The surface that this nanobody covered ran along a strand of the target, through a loop, down one face of a helix and into the loop beyond, mixing hydrophobic side chains with polar and charged ones. The target was a DUF2922 domain-containing protein from Thermoanaerobacteraceae.

Here is the target's sequence: MAVQLQMNFKNKLGSNFRINVDNALETLTDDQVKTAMETIISKNIFDTSGGELVEAVSASLVSTTEKEFAVK

And here is the starting nanobody: QVQLVESGGGLVQPGGSLRLSCAASGSISDPIVSGWYRQAPGKQRELVAHITSYGTTKYADSVKGRFTISRDNAKNTVYLQMNSLKPEDTAVYYCNELYVPRPYRGSPYVSGYFSWGQGTQVTVSS

Predicted structure:
């Protein structure tokens, strides 16, 4: 089952920056997510308006369900 | 988006070896993490090994010492060398890679994706 992984970081000036990742497995472990976030920080390829990413803050898996209402 | 294609699967006897390849094509960029997963019938897809863009590796306990993940960046290909194969290694093997594009300037977020291959069957039996 594929879901979205949302990873939240802080940049050098302390502002939040989010990376949303599609097609994630529901079974991702804390260690896999931590490894990805640490790798993103270490690559230092994100030049946000508040500088580079310096801290992993939080992450979550998000799924969306729909309930269709009869309106016609 | 990057397309991934696995190859190298097949039928092998216990104790044998196989080398899986996962070639990336399309709009090529460097992945954050590349990995191999496997799924046996009736079981959940499980991580076998991954390698970061800096070359740091991690392996499932069941394959440590027998499997080696590596990546050839010049060929945009990730490999899984599987030695001392056992019947319990029988599964469909999937590669995936995490891609995160550079954010549009000023954006407080960016959207990335895992790209998945279609899988290659590995069967270990006498």
């Amino acid at each position: 089952m594929a879901v979205q992984l949302q990873m939240n970081f802080k940049n050098k000036l302390g502002s939040n920056f989010r990376i949303n990742v599609d097609n994630a497995l529901e079974t991702l472990t804390d260690d896999q997510v931590k490894t990805a976030m640490e790798t993103i920080i270490s690559k230092n390829i994100f030049d946000t308006s508040g500088g580079e990413l310096v801290e992993a803050v939080s992450a979550s898996l998000v799924s969306t369900t729909e309930k269709e209402f009869a309106v016609k | 988006q990057v397309q991934l294609v696995e190859s190298g699967g097949g039928l092998v006897q216990p104790g044998g070896s196989l080398r899986l390849s996962c070639a990336a094509s399309g709009s090529i960029s460097d992945p954050i993490v590349s990995g191999w997963y496997r799924q046996a019938p009736g079981k959940q897809r499980e991580l076998v090994a991954h390698i970061t863009s800096y070359g740091t590796t991690k392996y499932a306990d069941s394959v440590k010492g027998r499997f080696t993940i590596s990546r050839d960046n010049a060929k945009n290909t990730v490999y899984l060398q599987m030695n001392s194969l056992k019947p319990e290694d029988t599964a469909v093997y999937y590669c995936n890679e995490l891609y995160v594009p550079r954010p549009y300037r000023g954006s407080p977020y960016v959207s990335g994706y895992f790209s998945w291959g279609q899988g290659t069957q590995v069967t270990v039996s006498s």

Every structure and binding change that follows was predicted by computer, and none was measured at the bench. Numbering runs sequentially along each chain, without an antibody scheme. Substitutions always belong to the binder, and each mutant was built on and compared with the best design so far, which I'll call the reference.

## Mutant 1: CDR2 and CDR3

For H50→T + Y54→L + G112→I, predicted affinity declined sharply. In the reference, H50 and Y54 lay against the target's helix, while G112 made backbone hydrogen bonds with target N20 and D22. The mutant could not be placed reliably. A branched side chain may have crowded that backbone pairing, but no substitution was tested alone.

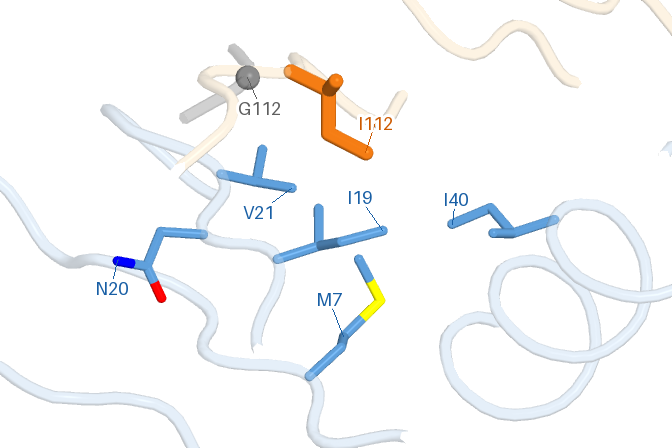
G112→I beside target I19, N20 and V21, with the old residue gray, the new one orange and target residues blue. The close-ups each come from a single predicted structure, whose polar contacts are dashed; a bond that most other predictions lack is treated as absent in the text.

## Mutant 2: Exchanging prolines

The S53→A + P103→Y + V110→P mutant's predicted affinity increased. P103 had rested on target F17 and F46. Tyrosine kept both, reached target D47 and T48, and formed backbone hydrogen bonds with target I45 and D47. Binder R105 also paired with that aspartate's backbone.

Proline, which has no amide hydrogen, gave up V110's backbone bonds to target R18 and N20 and settled against F17 and F46. Position 53 stayed peripheral. A better hold on the target's loop plausibly outweighed the loss along its strand, and this became the reference.

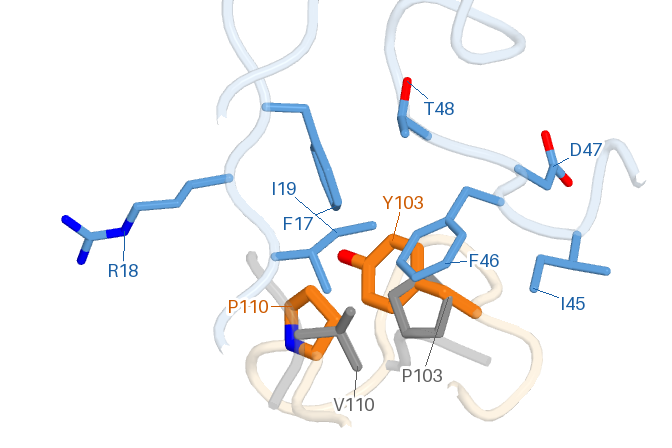
P103→Y and V110→P with target F17, R18, I45, F46 and D47.

## Mutant 3: Two rings and a serine

Y54→E + S111→H + F114→L yielded a much looser binder in the prediction. Glutamate hydrogen-bonded to target S42 but lost the tyrosine's packing along the helix. Leucine preserved the backbone bonds of F114 while letting go of target V21 and L28. H111 gained a hydrogen bond to target D22, apparently too little to repay the loss of two broad aromatic surfaces.

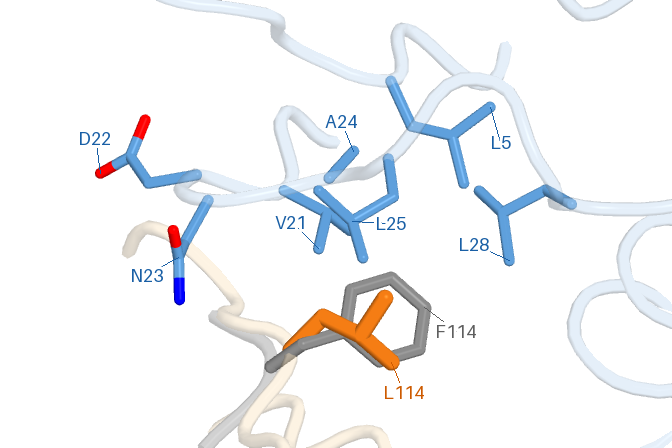
F114→L among target V21, N23, A24 and L28.

## Mutant 4: Neighbors in CDR3

With Y109→F + P110→I in place, the target was predicted to be engaged worse than by the reference. Y109 had only grazed target R18 and N20, whereas P110 had sat on target F17 and F46. Neither replacement held a lasting contact. Perhaps the proline ring helped shape the loop against that aromatic patch.

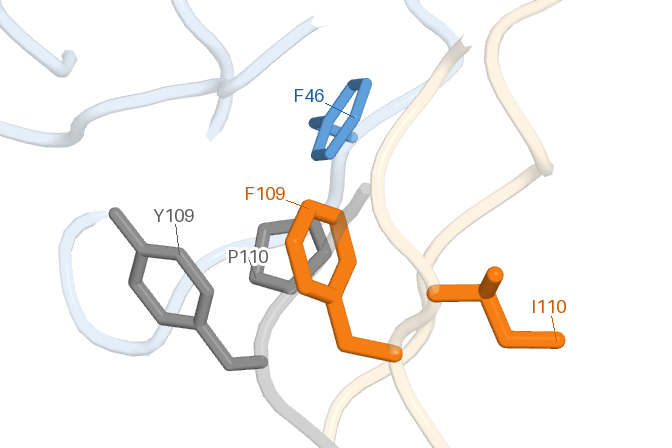
Y109→F and P110→I near target F46, with the old binder laid onto the new pose.

## Mutant 5: Around the glycine, plus CDR2

T52→I + Y109→F + G112→E + Y113→K was computed to be a far worse binder than the reference. T52, Y109 and Y113 had been marginal to the interface, while G112 had paired with the target's strand. That makes the glycine a natural suspect again, although there was no trustworthy pose to confirm it.

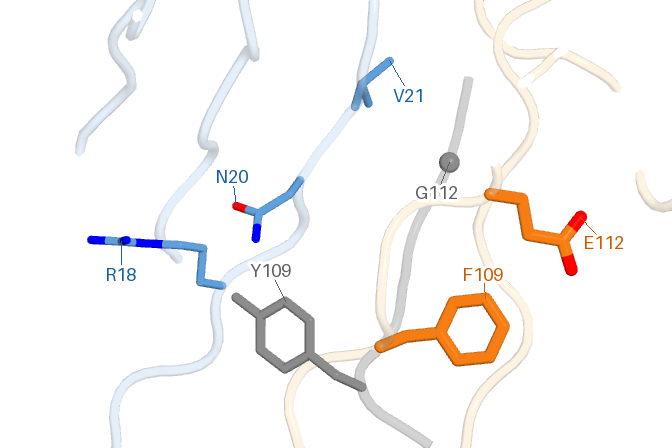
Y109→F and G112→E beside target R18, N20 and V21.

## Mutant 6: Positions 102 and 111

The short version for R102→L + S111→Q: likely worse binding, by prediction. Leucine lay against target I45, as arginine had. Glutamine reached further than serine, packing and hydrogen-bonding with target N20 and D22. The interface looked richer, so the contacts did not explain the decline.

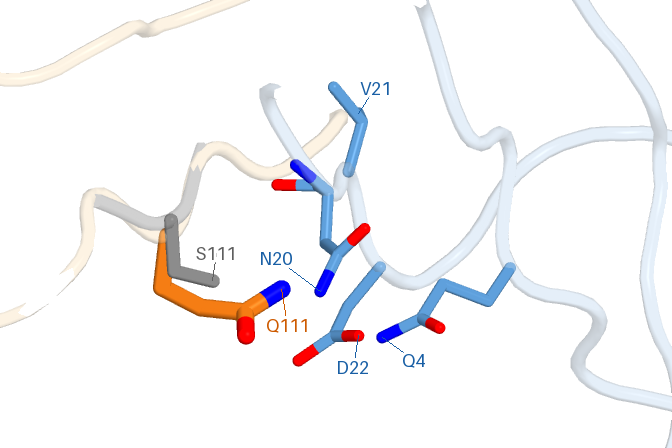
S111→Q with target Q4, N20, V21 and D22.

## Mutant 7: Positions 50, 109 and 110

For H50→S + Y109→T + P110→L, modelled affinity fell steeply. Serine lost the histidine's contact with target T35, and T109 remained marginal. L110 kept the aromatic patch and restored backbone bonds to target R18 and N20, but binder V100, R102 and Y103 all lost contacts with target I45. This partly reversed the trade in mutant 2, suggesting that the target's loop mattered more than extra strand pairing.

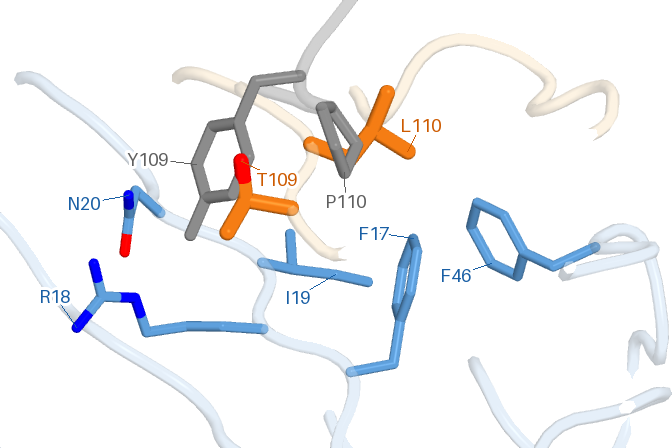
P110→L and Y109→T near target F17, R18, N20 and F46.

## Mutant 8: Charges in CDR3

The V100→D + Y103→R mutant's computed affinity decreased greatly, and no dependable pose emerged. V100 had nestled among target I40, I45 and F46, with Y103 covering the target's F17 and F46. Burying a charge means stripping away its water, and these hydrophobic partners probably offered little in return.

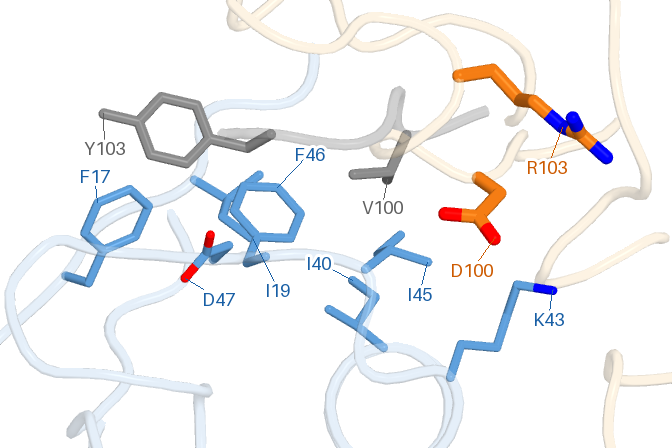
Y103→R and V100→D laid onto the earlier design's pose, near target F17, I40, I45 and F46.

## Mutant 9: Facing the helix

V33→L + Y54→Q gave what was predicted to be a looser binder. V33 had touched target A36; leucine, though larger, only brushed target Q32 and T35. Glutamine hydrogen-bonded to target S42 but gave up the ring's packing on T39, S42 and K43. It resembled the earlier glutamate, hinting that a flexible polar chain suited this spot poorly, charged or not.

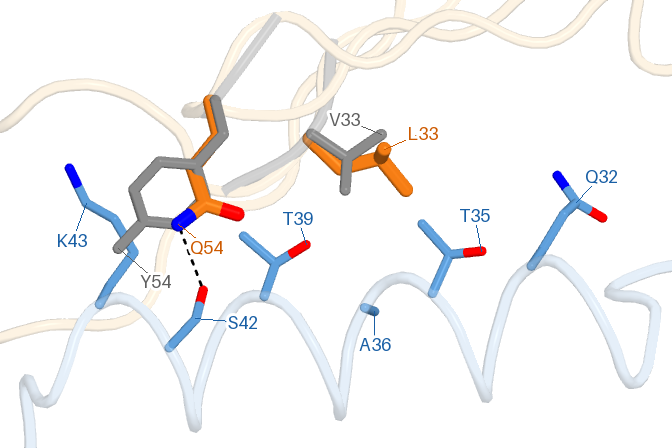
Y54→Q and V33→L along target Q32, T35, A36, T39, S42 and K43.

## Mutant 10: CDR1 and CDR3

With I32→T + Y103→I + G112→D + F114→Y in place, modelled binding was far worse than the reference's. I32 had packed on the target's helix, Y103 on its aromatic patch, and G112 and F114 had bonded to its backbone. With all of these altered and no credible pose, the blame could not be assigned.

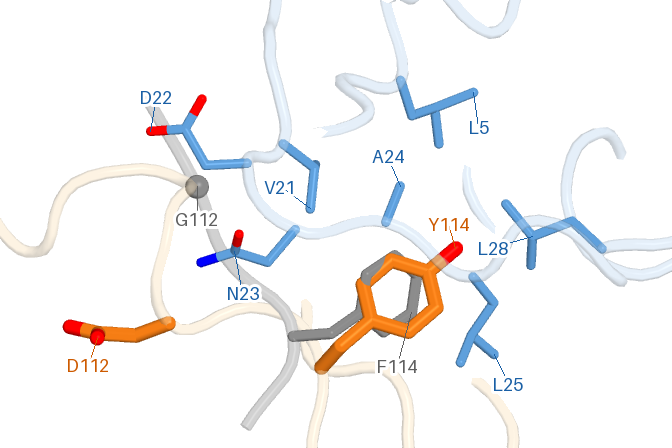
F114→Y and G112→D beside target V21, D22, N23, A24 and L28.

## Mutant 11: Two tyrosines

Y54→F + Y104→K was predicted to be a better binder than the reference. Phenylalanine lost the hydroxyl's hydrogen bonds to the target's backbone yet still covered target T39, S42 and K43, so the ring seemed to be the useful part. Next door, binder A53 gained contact with target K43. K104, like the tyrosine, only skimmed target D47, though their opposite charges may have helped. Both substitutions were carried forward.

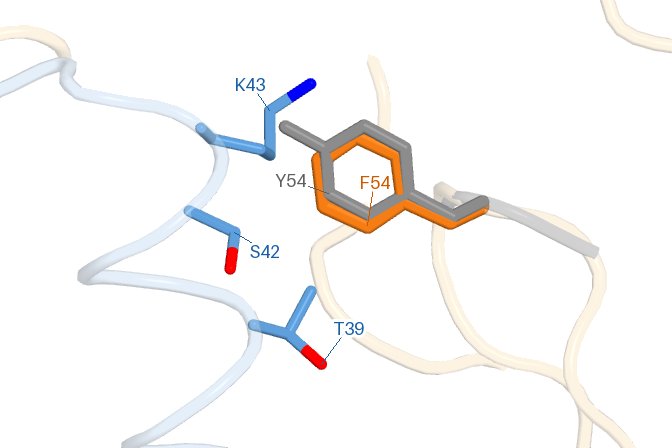
Y54→F against target T39, S42 and K43.

## Mutant 12: All three CDRs

In brief, for P31→L + H50→R + Y109→S + S111→T, the prediction was better binding. Replacing proline freed a backbone amide, and L31 made a backbone hydrogen bond to target K43. Binder D30 formed a salt bridge with that lysine, which I32 and A53 stopped packing against. R50 hydrogen-bonded to target T35, S109 gave up target R18, and T111 stayed peripheral. The new polar contacts along the helix may explain the gain, and all four substitutions entered the reference.

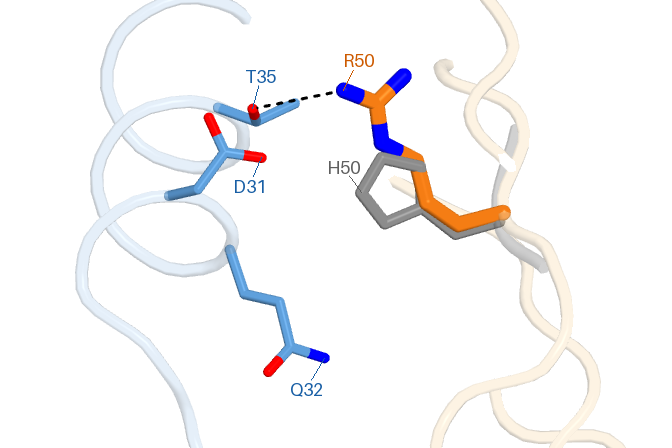
H50→R near target D31, Q32 and T35.

## Mutant 13: Exchanging phenylalanines

For F54→I + L98→F + T111→S, expected affinity dropped a long way. Isoleucine retained only target S42 from the ring's footprint, and position 111 changed little. F98 reached beyond target V21 to M7 and A36, but the binder's framework lost packing on target L25 and Q32, and G112 lost its bond to target D22. The larger residue may have wedged the surfaces apart.

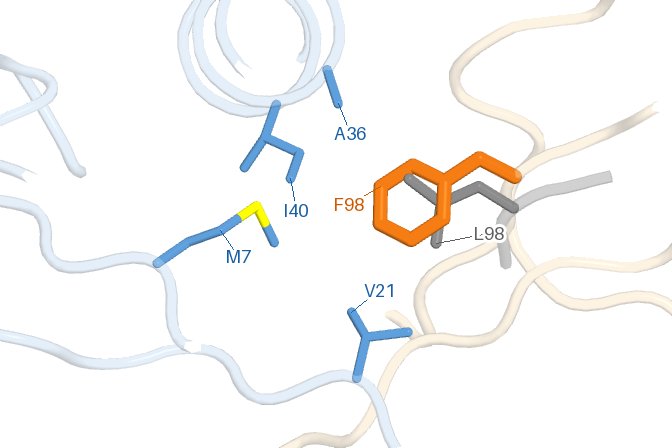
L98→F among target M7, V21, A36 and I40.

## Mutant 14: Positions 110 and 113

The P110→R + Y113→G mutant's predicted affinity decreased markedly. Arginine held target F17 but lost F46, and binder Y103 slipped off target T48. Position 113 hardly met the target before or after, though glycine may have loosened the loop, since neighboring F114 lost its hydrogen bond to target N23.

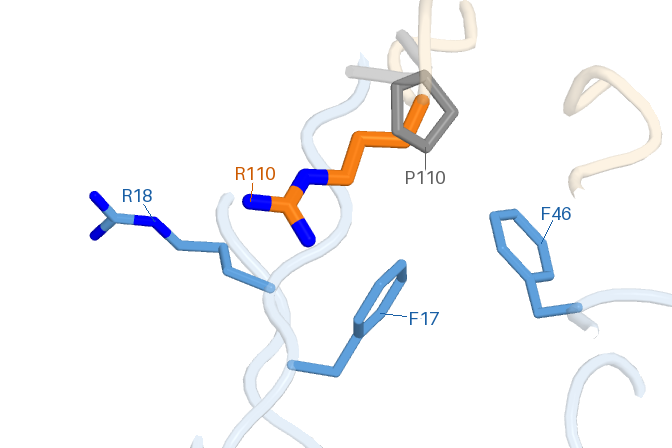
P110→R beside target F17, R18 and F46.

## Mutant 15: Positions 53 and 102

A53→V + R102→D yielded a binder computed to be about equivalent to the reference. Valine stayed at the fringe of target T39 and K43, and aspartate still touched target I45 despite the reversed charge. Binder D30 lost its salt bridge to target K43, while binder S29 gained a backbone hydrogen bond there, perhaps in compensation. The reference was kept.

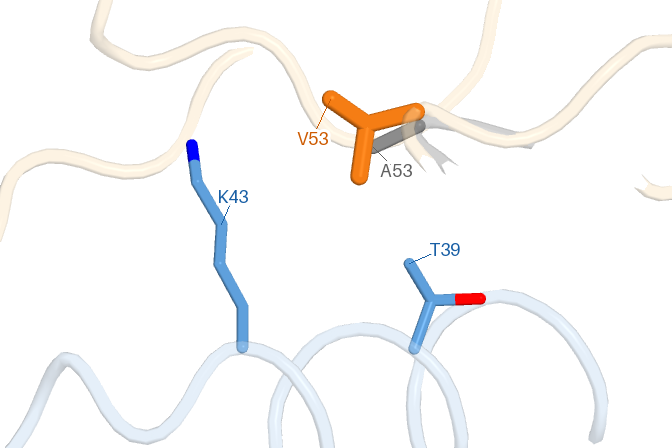
A53→V near target T39 and K43.

## Mutant 16: Three charges and a ring

With F54→K + V100→Y + Y103→E + P110→R in place, predicted engagement was much poorer than with the reference. K54 lost target T39, and E103 kept none of the tyrosine's contacts. Y100 and R110 both hydrogen-bonded to the target's strand, while giving up target I45 and F46, respectively. Once more, strand contacts seemed a poor exchange for the loop.

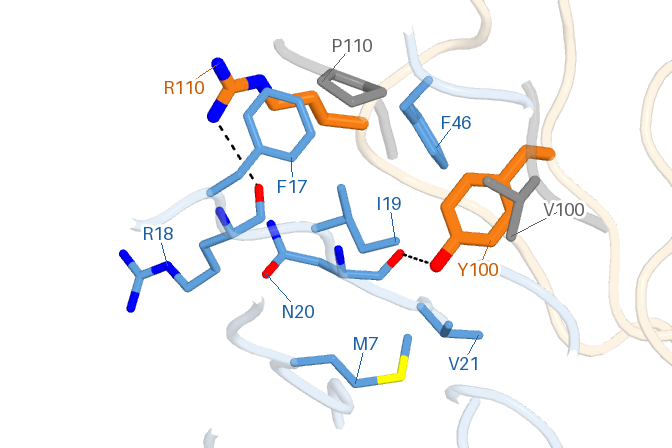
V100→Y and P110→R with target F17, R18, I19, N20 and F46.

## Mutant 17: The middle of CDR3

Y103→K + R105→K + P110→Y was modelled as a far worse binder than the reference. K103 and Y110 each touched target F46 but left F17, and K105 made no stable contact. The backbone bonds to target I45 and D47 vanished. Lysine can make such bonds, so the original side chains had presumably helped position the main chain.

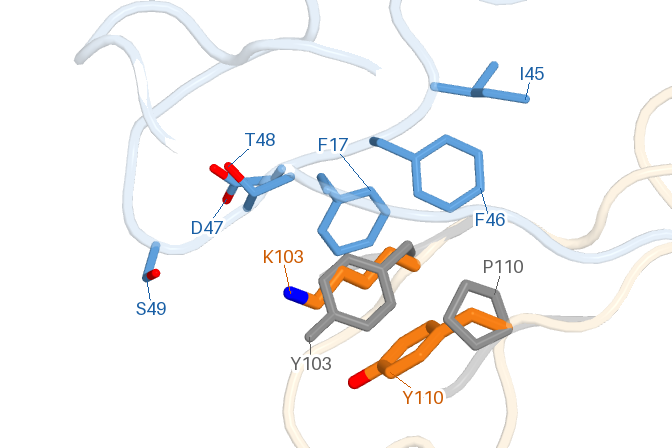
Y103→K and P110→Y near target F17, I45, F46 and D47.

## Mutant 18: Three reversions and a hydroxyl

The short version for R50→H + A53→S + Y103→P + F114→Y: weaker binding was expected. H50 packed on target T35 in place of a hydrogen bond, and S53 stayed peripheral. P103 retained only target F46, and the backbone pairing with that loop disappeared. Y114 kept most contacts but lost target L28. The largest local loss was at position 103, making it a plausible main cause.

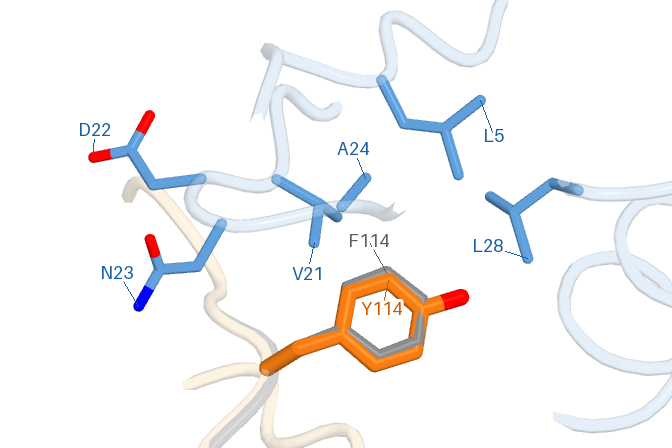
F114→Y among target V21, N23, A24 and L28.

## Mutant 19: Two adjacent pairs

For L31→W + I32→V + R102→Y + Y103→M, predicted affinity declined. W31 and Y102 preserved their predecessors' contacts, while the shorter V32 lost target A36. Methionine kept the aromatic patch and the backbone bonds but no longer packed on target D47 and T48. Binder D30 also lost its salt bridge, so several modest losses may have added up.

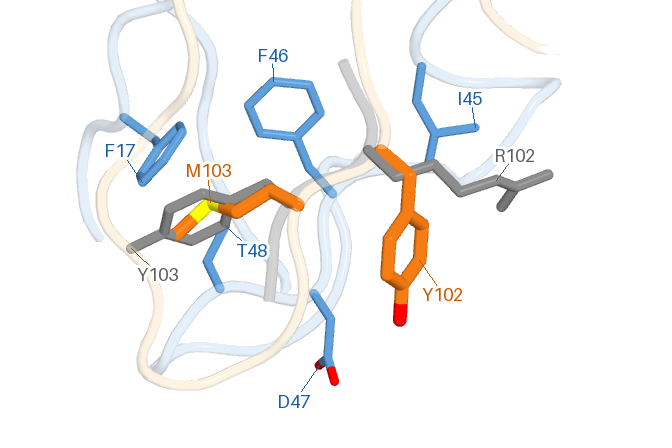
Y103→M and R102→Y with target F17, I45, F46, D47 and T48.

## What the predictions favored

The best design was mutant 12, predicted to bind far better than the start. It carried P31→L + H50→R + S53→A + Y54→F + P103→Y + Y104→K + Y109→S + V110→P + S111→T.

Here is its sequence: QVQLVESGGGLVQPGGSLRLSCAASGSISDLIVSGWYRQAPGKQRELVARITAFGTTKYADSVKGRFTISRDNAKNTVYLQMNSLKPEDTAVYYCNELYVPRYKRGSPSPTGYFSWGQGTQVTVSS

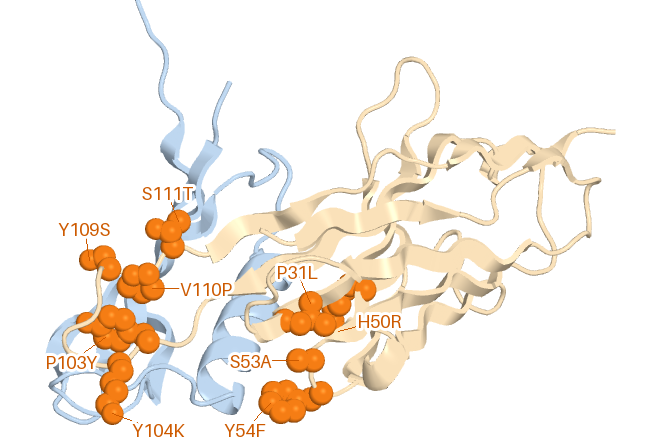
The final complex, with the target pale blue, the binder pale orange and side chains that differ from the start as orange spheres.

Because substitutions always came in groups, the lessons for single positions are inferences. The predictions favored covering target F17, I45 and F46 with uncharged, largely hydrophobic binder residues: valine at 100, proline at 110, and at 103 a tyrosine whose backbone paired with the target's loop. Along the target's strand and the loop after it, they favored glycine at binder position 112, phenylalanine at 114 and the moderate bulk of leucine at 98. Against the helix, they favored an aromatic ring at binder position 54 and isoleucine at 32, with binder D30, R50 and K58 as polar partners for target K43, T35 and D31.

They disfavored designs that put charges at binder positions 54, 100, 103 or 110, gave position 112 a side chain, or gained hydrogen bonds at the expense of packing on the target's helix and hydrophobic loop.